# Mapping a nanobody's interface with OsmC

The target was osmotically inducible protein OsmC, from Gammaproteobacteria.

Target sequence: MANKEFNLKLNASYKDDKNTIDALSILVKTDNGWEDLNLDIRSPGFLLFINGLFSCQHLYMRINSAECGVILESSEGELNITTNDNWEIQSAKINFTAKIKSGTLSESNLTYIIERMKHCPVSSNLPKHINLQNRVSFI

Starting nanobody (both chains numbered sequentially): EVQLVESGGGLVQAGGSLRLFCAASGFTSDDYLYAWLRQAPGKRREWVALIRDDGKTYYADSVKDRFTISRDNAKNTVSLQMNSLKPEDTAIYFCARDEGDKGRLWGQGTQVTVSS

Predicted complex (target, then binder):
Amino acid sequence: MANKEFNLKLNASYKDDKNTIDALSILVKTDNGWEDLNLDIRSPGFLLFINGLFSCQHLYMRINSAECGVILESSEGELNITTNDNWEIQSAKINFTAKIKSGTLSESNLTYIIERMKHCPVSSNLPKHINLQNRVSFI
Amino acid sequence: EVQLVESGGGLVQAGGSLRLFCAASGFTSDDYLYAWLRQAPGKRREWVALIRDDGKTYYADSVKDRFTISRDNAKNTVSLQMNSLKPEDTAIYFCARDEGDKGRLWGQGTQVTVSS
Repeated sequence: MANKEFNLKLNASYKDDKNTIDALSILVKTDNGWEDLNLDIRSPGFLLFINGLFSCQHLYMRINSAECGVILESSEGELNITTNDNWEIQSAKINFTAKIKSGTLSESNLTYIIERMKHCPVSSNLPKHINLQNRVSFI
Repeated sequence: EVQLVESGGGLVQAGGSLRLFCAASGFTSDDYLYAWLRQAPGKRREWVALIRDDGKTYYADSVKDRFTISRDNAKNTVSLQMNSLKPEDTAIYFCARDEGDKGRLWGQGTQVTVSS
């Protein structure tokens, strides 16, 4: 079974027709519940790595939505990663729920956004045995 | 240094056809994801067609069944066959390629004008 769990949450609001971030909150799950994520060079490298993956996926989700004319009001995101005792990734999942402010989401637009997210620089440089499962739901 | 150069644009009558080409100069590979996007005057840039490194293709709803994206890796080119053209297809058409951490590489664009 999974031996270590890493969970991040993201809440974002957007402010223009390019889905530029207006407000952003990222939380990490600790023994004390959800706490603000504060990172710098002194932070654990694995935490920096998984936040980099989360950030890259969020960036590609929001900018490629705008390229489809899908303008967002806000989004919520979750990252869930499990490792074994040797820090080897067993499961990697990223899910976004994005609230549309304007524009029409079509099946083809959704496909475009998902395919573009698969080509984000961080996820495309993952070791091949790591299967990142990403999903975006629009409401 | 790699550049994308579009060609094949022009003036065409509604119902007609055009074929756009995008040539990548310099060293390149089969690994790149290519897209065509377009921008009409006063409108936001929108995607048109996407071709993956494995050859799978995807199209925006407005052009589905009329446009075909293809790639020729031997010639380092990507093309867009545009059939049954409509006046609303009038735009500057851009070829784009994902460059990883460099972002997206864009061509200069080629004008397509569809007269009614």

All structures and binding outcomes here are computed predictions, and none comes from an assay.

## 1. D98P, E99A, G103I and R104H

With D98P, E99A, G103I and R104H in CDR3, the nanobody was predicted to bind far more tightly. Position 98 traded a salt bridge with the target's R116 for packing against its H119. Positions 99 and 103, previously without steady contacts, both made backbone hydrogen bonds to target Y60. I103 also made one to R116 and nestled against Y60 and I63.

R104 had formed a salt bridge with target E67 and a hydrogen bond with Y112, but lay against the like-charged R116. H104 hydrogen-bonded to both E67 and R116. In the binder's framework, R44 lost its salt bridge with target D17 and settled against G69.

Added hydrophobic contact and reduced repulsion could both have helped, though no single replacement could be credited. This mutant became the incumbent, the design to beat.

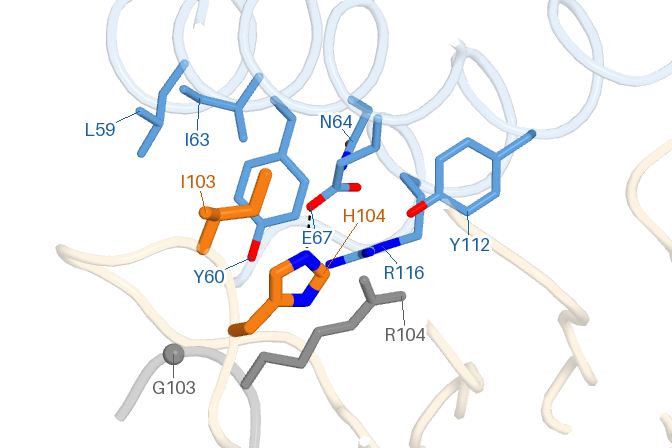
R104H and G103I near target Y60, I63, E67 and R116, with old side chains gray, new ones orange and target residues blue. In every panel, a dashed line is a polar contact in that particular model; the discussion ignores those that don't recur across predictions.

## 2. D31G, L33I, Y58L and H104D

After D31G, L33I, Y58L and H104D, the modelled interface was far less stable. No reliable binding arrangement emerged. In the incumbent, D31 in CDR1 had no steady partner, but L33 rested on target H119, and Y58 in CDR2 covered T111 and E115. An aspartate at 104 might have been repelled by target E67, although the blame could not be apportioned.

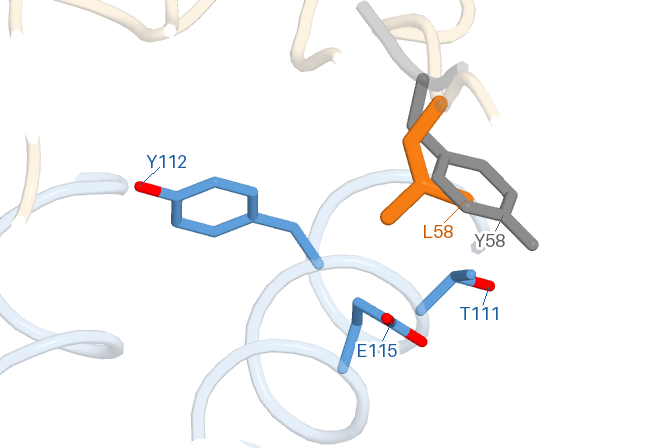
Y58L beside target T111, Y112 and E115.

## 3. L33F, D53S, P98A and G100S

The predicted engagement of the L33F, D53S, P98A and G100S mutant faded sharply. The binder's L33 and P98 had both leaned on target H119, while D53 only grazed it and G100 only grazed P121. Reshaping both side chains that packed against H119 may have spoiled the fit, but there was no dependable model of the complex to check.

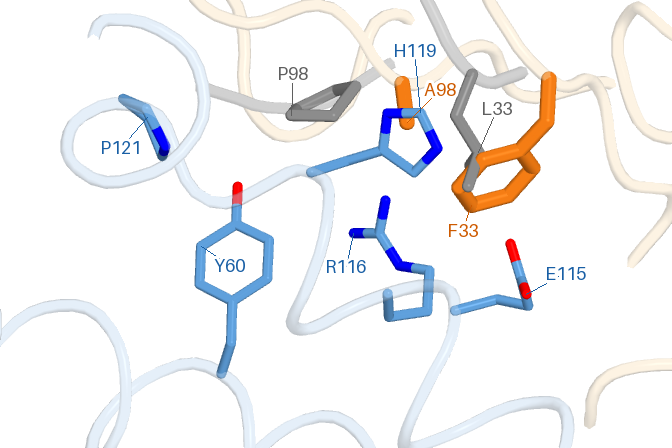
L33F and P98A around target R116, H119 and P121.

## 4. Y59R

Y59R, in CDR2, was predicted to loosen binding. Tyrosine and arginine alike merely brushed target S108, so the contacts did not explain the loss.

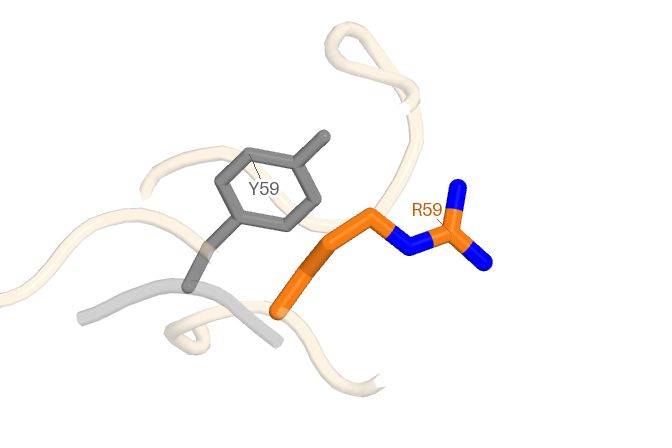
Y59R, with no target residue close enough to draw.

## 5. L33S

L33S left the computed interface far less stable. The leucine had packed against target H119, and with serine the binder found no convincing placement. A small polar side chain probably could not supply the same nonpolar surface for the histidine ring.

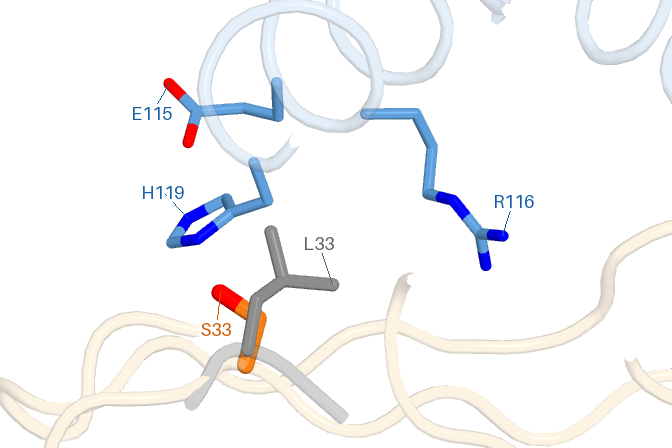
L33S near target E115, R116 and H119.

## 6. D53Y

With D53Y in CDR2, engagement was expected to weaken greatly. The tyrosine packed against target H119, which the aspartate had hardly reached, but the binder's L50 lost its contact with target Y112. The ring may have gained its contact at the expense of the surrounding fit.

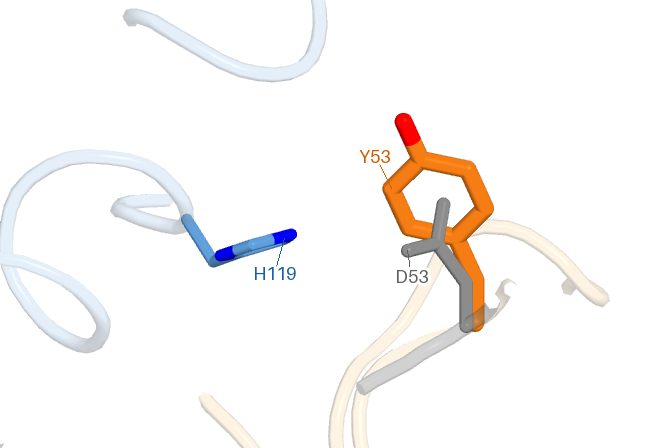
D53Y next to target H119.

## 7. D31N

The D31N mutant bound more loosely in the prediction. Unlike the aspartate, which had no steady contact, asparagine lay against target S124 and hydrogen-bonded to its backbone. The binder's R52 and D53 gained contacts with H119, though R52 also came near the like-charged K118.

Meanwhile, in the framework, R45 lost its salt bridge with target E67, and W47 lost its backbone hydrogen bond with E67 and its packing against C68. Those framework contacts seemed to be worth more than the new ones in the loops.

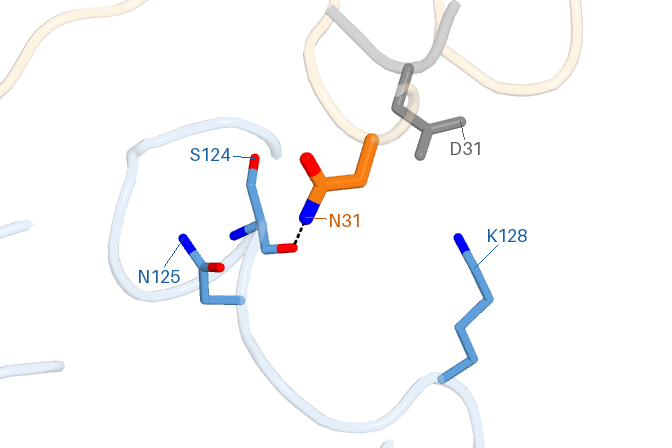
D31N near target S124, N125 and K128.

## 8. Y59D

The predicted interface was less stable after Y59D. Like the tyrosine, aspartate made only glancing contact with target S108. A negative charge had now failed here as well as a positive one, so the sign of the charge was unlikely to be the problem.

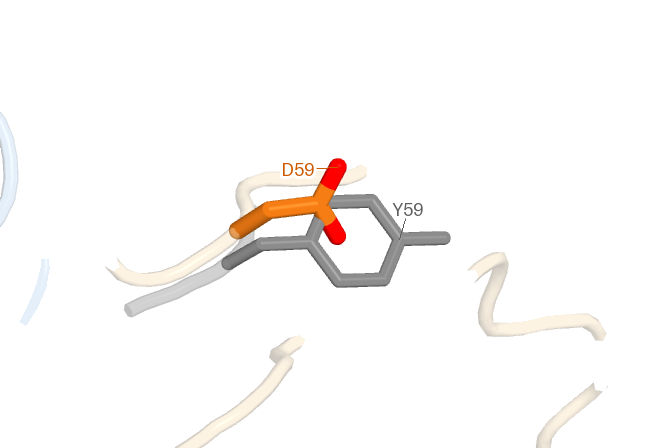
Y59D, with no target residue within drawing range.

## 9. Y59H

Modelled engagement declined with Y59H. Histidine kept a ring at this position and the same faint contact with target S108. Tyrosine's advantage over arginine, aspartate and histidine may have come from supporting the nanobody's own structure, since the interface offered no explanation.

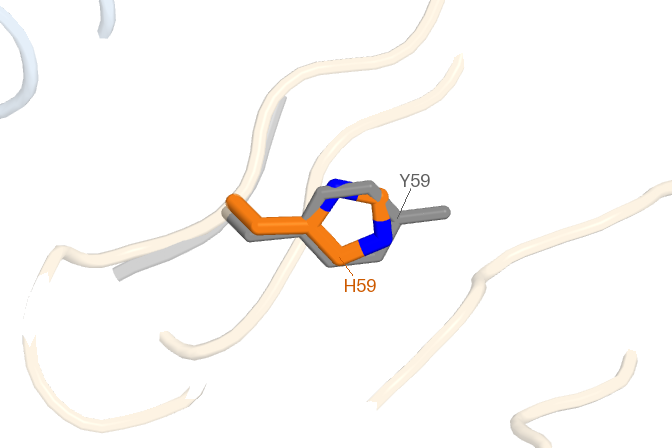
Y59H, with no target residue near enough to appear.

## 10. D53F

D53F was predicted to make binding much looser. Phenylalanine, like the aspartate, scarcely met target H119, so the contacts gave no clear cause. Together with D53Y, the result suggested that this position tolerated a bulky aromatic ring poorly or needed its carboxylate.

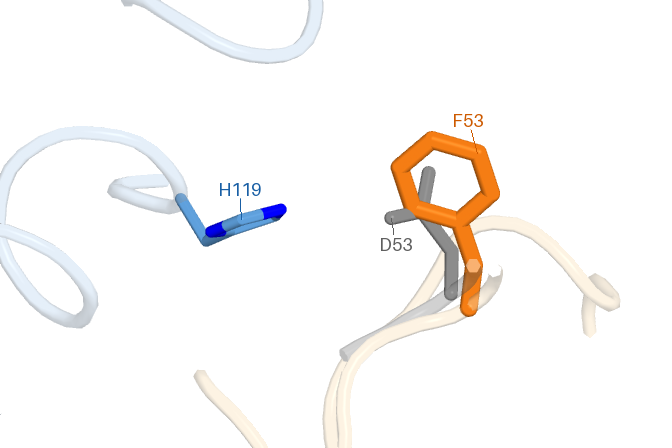
D53F alongside target H119.

## 11. I103L

The computed stability of the interface dropped steeply after I103L in CDR3. Isoleucine had packed against target Y60 and I63, with backbone hydrogen bonds to Y60 and R116, whereas leucine yielded no trustworthy complex. The two are equally large and similarly hydrophobic, which pointed to shape. Isoleucine branches closer to the backbone, and that may have suited both the target surface and the loop's conformation.

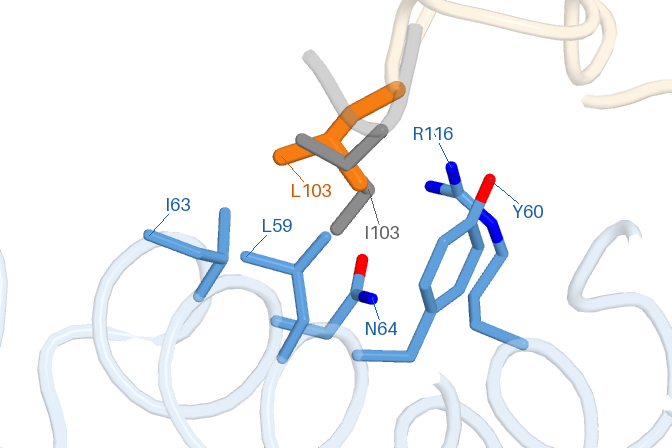
I103L among target L59, Y60, I63, N64 and R116.

## 12. L33Y

The L33Y mutant's expected engagement fell a long way. Leucine's contact with target H119 gave way to a complex that could not be modelled with confidence. With both the smaller serine and the larger tyrosine failing alone, the site appeared to need a nonpolar side chain of about leucine's size. The earlier mutants carrying isoleucine or phenylalanine here had also failed, though alongside other replacements.

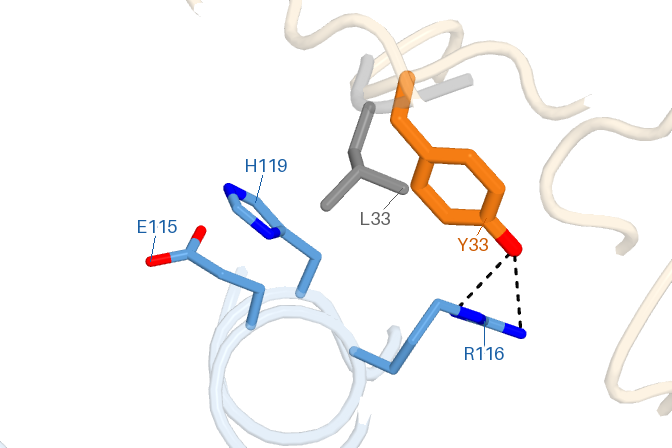
L33Y facing target E115, R116 and H119.

## 13. L50V

With L50V in CDR2, the nanobody was predicted to bind far more loosely. Leucine had lain across target Y112 and E115, on one face of a helix. Valine, a carbon shorter, may have been unable to reach them, and no well-defined binding position was found.

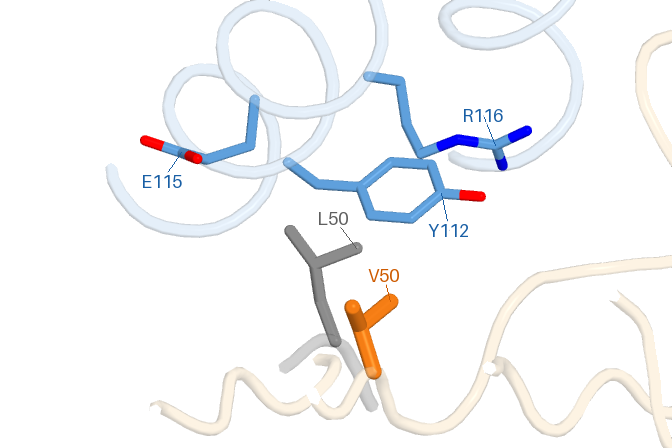
L50V near target Y112, E115 and R116.

## 14. R52L

R52L, also in CDR2, made the modelled interface more stable. Arginine's salt bridge with target E115 was exchanged for leucine's packing against H119, while the binder's A99 lost its backbone hydrogen bond to target Y60. An exposed salt bridge often contributes little, because both charges are already well hydrated, so a compact nonpolar side chain may have been the better fit. This mutant became the incumbent.

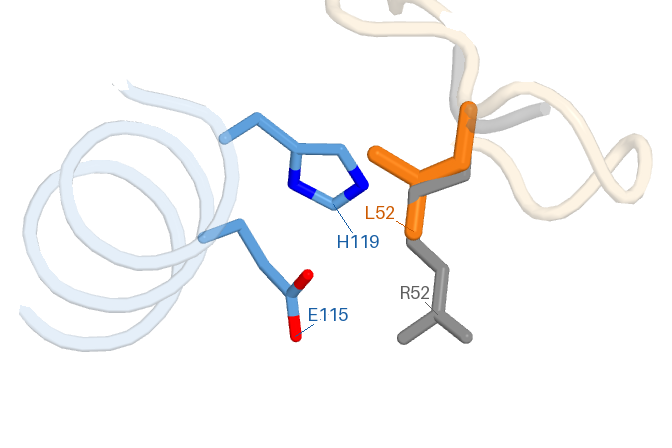
R52L beside target E115 and H119.

## 15. K102P

Predicted engagement strengthened with K102P in CDR3. The lysine had only skimmed target Y60, and proline made no steady contact. However, the binder's A99 regained its backbone hydrogen bond to Y60, even as L52 eased away from target H119 and Y58 from E115. Proline restricts the backbone, so it may have held CDR3 in a shape suited to the target. This mutant took over as the incumbent.

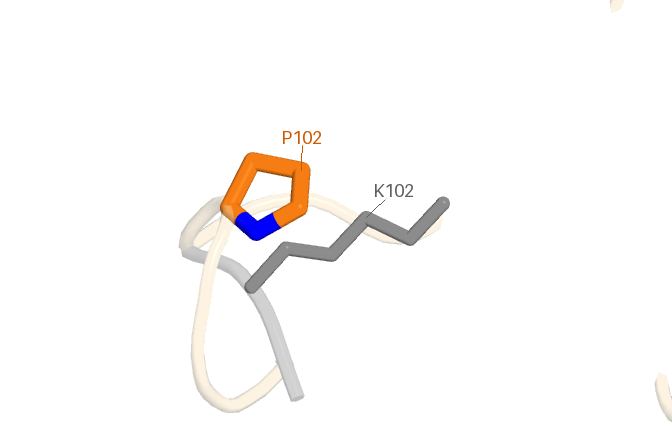
K102P, with no target residue close enough to show.

## 16. L52R, P98D, A99E and I103G

Restoring starting residues through L52R, P98D, A99E and I103G was predicted to loosen binding greatly. R52 recovered its salt bridge with target E115. D98 gave up proline's packing against H119 for a salt bridge with R116, plus a hydrogen bond and packing with Y60. The binder's L50, Y58 and P102 also gained contacts, with Y112, E115 and L59 respectively.

But E99 lacked alanine's backbone hydrogen bond to Y60, and G103 lost both isoleucine's bond to Y60 and its packing against L59, Y60 and I63. The salt bridges apparently could not compensate, although the replacements' individual effects were not separated.

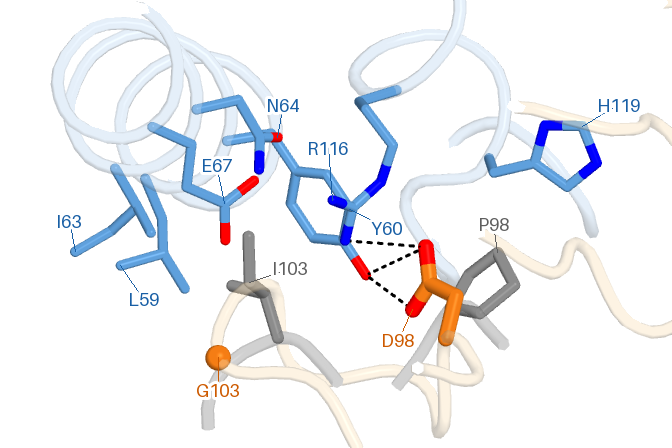
I103G and P98D near target L59, Y60, I63, R116 and H119.

## What the predictions favor

The best design was mutant 15, which carried R52L, D98P, E99A, K102P, G103I and R104H. Its interface was modelled with confidence, and it was predicted to bind far better than the starting nanobody.

Final sequence: EVQLVESGGGLVQAGGSLRLFCAASGFTSDDYLYAWLRQAPGKRREWVALILDDGKTYYADSVKDRFTISRDNAKNTVSLQMNSLKPEDTAIYFCARPAGDPIHLWGQGTQVTVSS

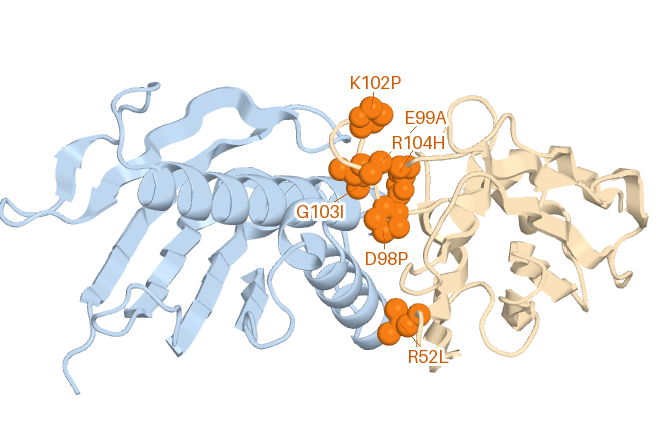
The final complex, with the target pale blue, the binder pale orange and side chains that differ from the start as orange spheres.

The predictions favored closely fitted nonpolar side chains against OsmC's helices: the binder's I103 on target L59, Y60 and I63, L33 on R116 and H119, and L50 on E115. Leucine was also preferred to arginine at 52. In CDR3, proline at 102 helped, and the favored combination included P98 against target H119, A99 bonded through its backbone to Y60, and H104 linking E67 and R116.

The framework carried much of the remaining interface, although it was not varied directly. Its L37, R45 and W47 converged on target E67, W47 also reached C68, S108, N109 and Y112, and D61 hydrogen-bonded to S106 and S108. In the loops, the binder's Y58 covered target T111, and D31 ended up in a salt bridge with K128.

The predictions argued against resizing the binder's L33, shortening L50, swapping I103 for leucine, placing an aromatic ring at 53, or replacing D31 or Y59. They also cautioned against trading well-fitted packing for extra salt bridges.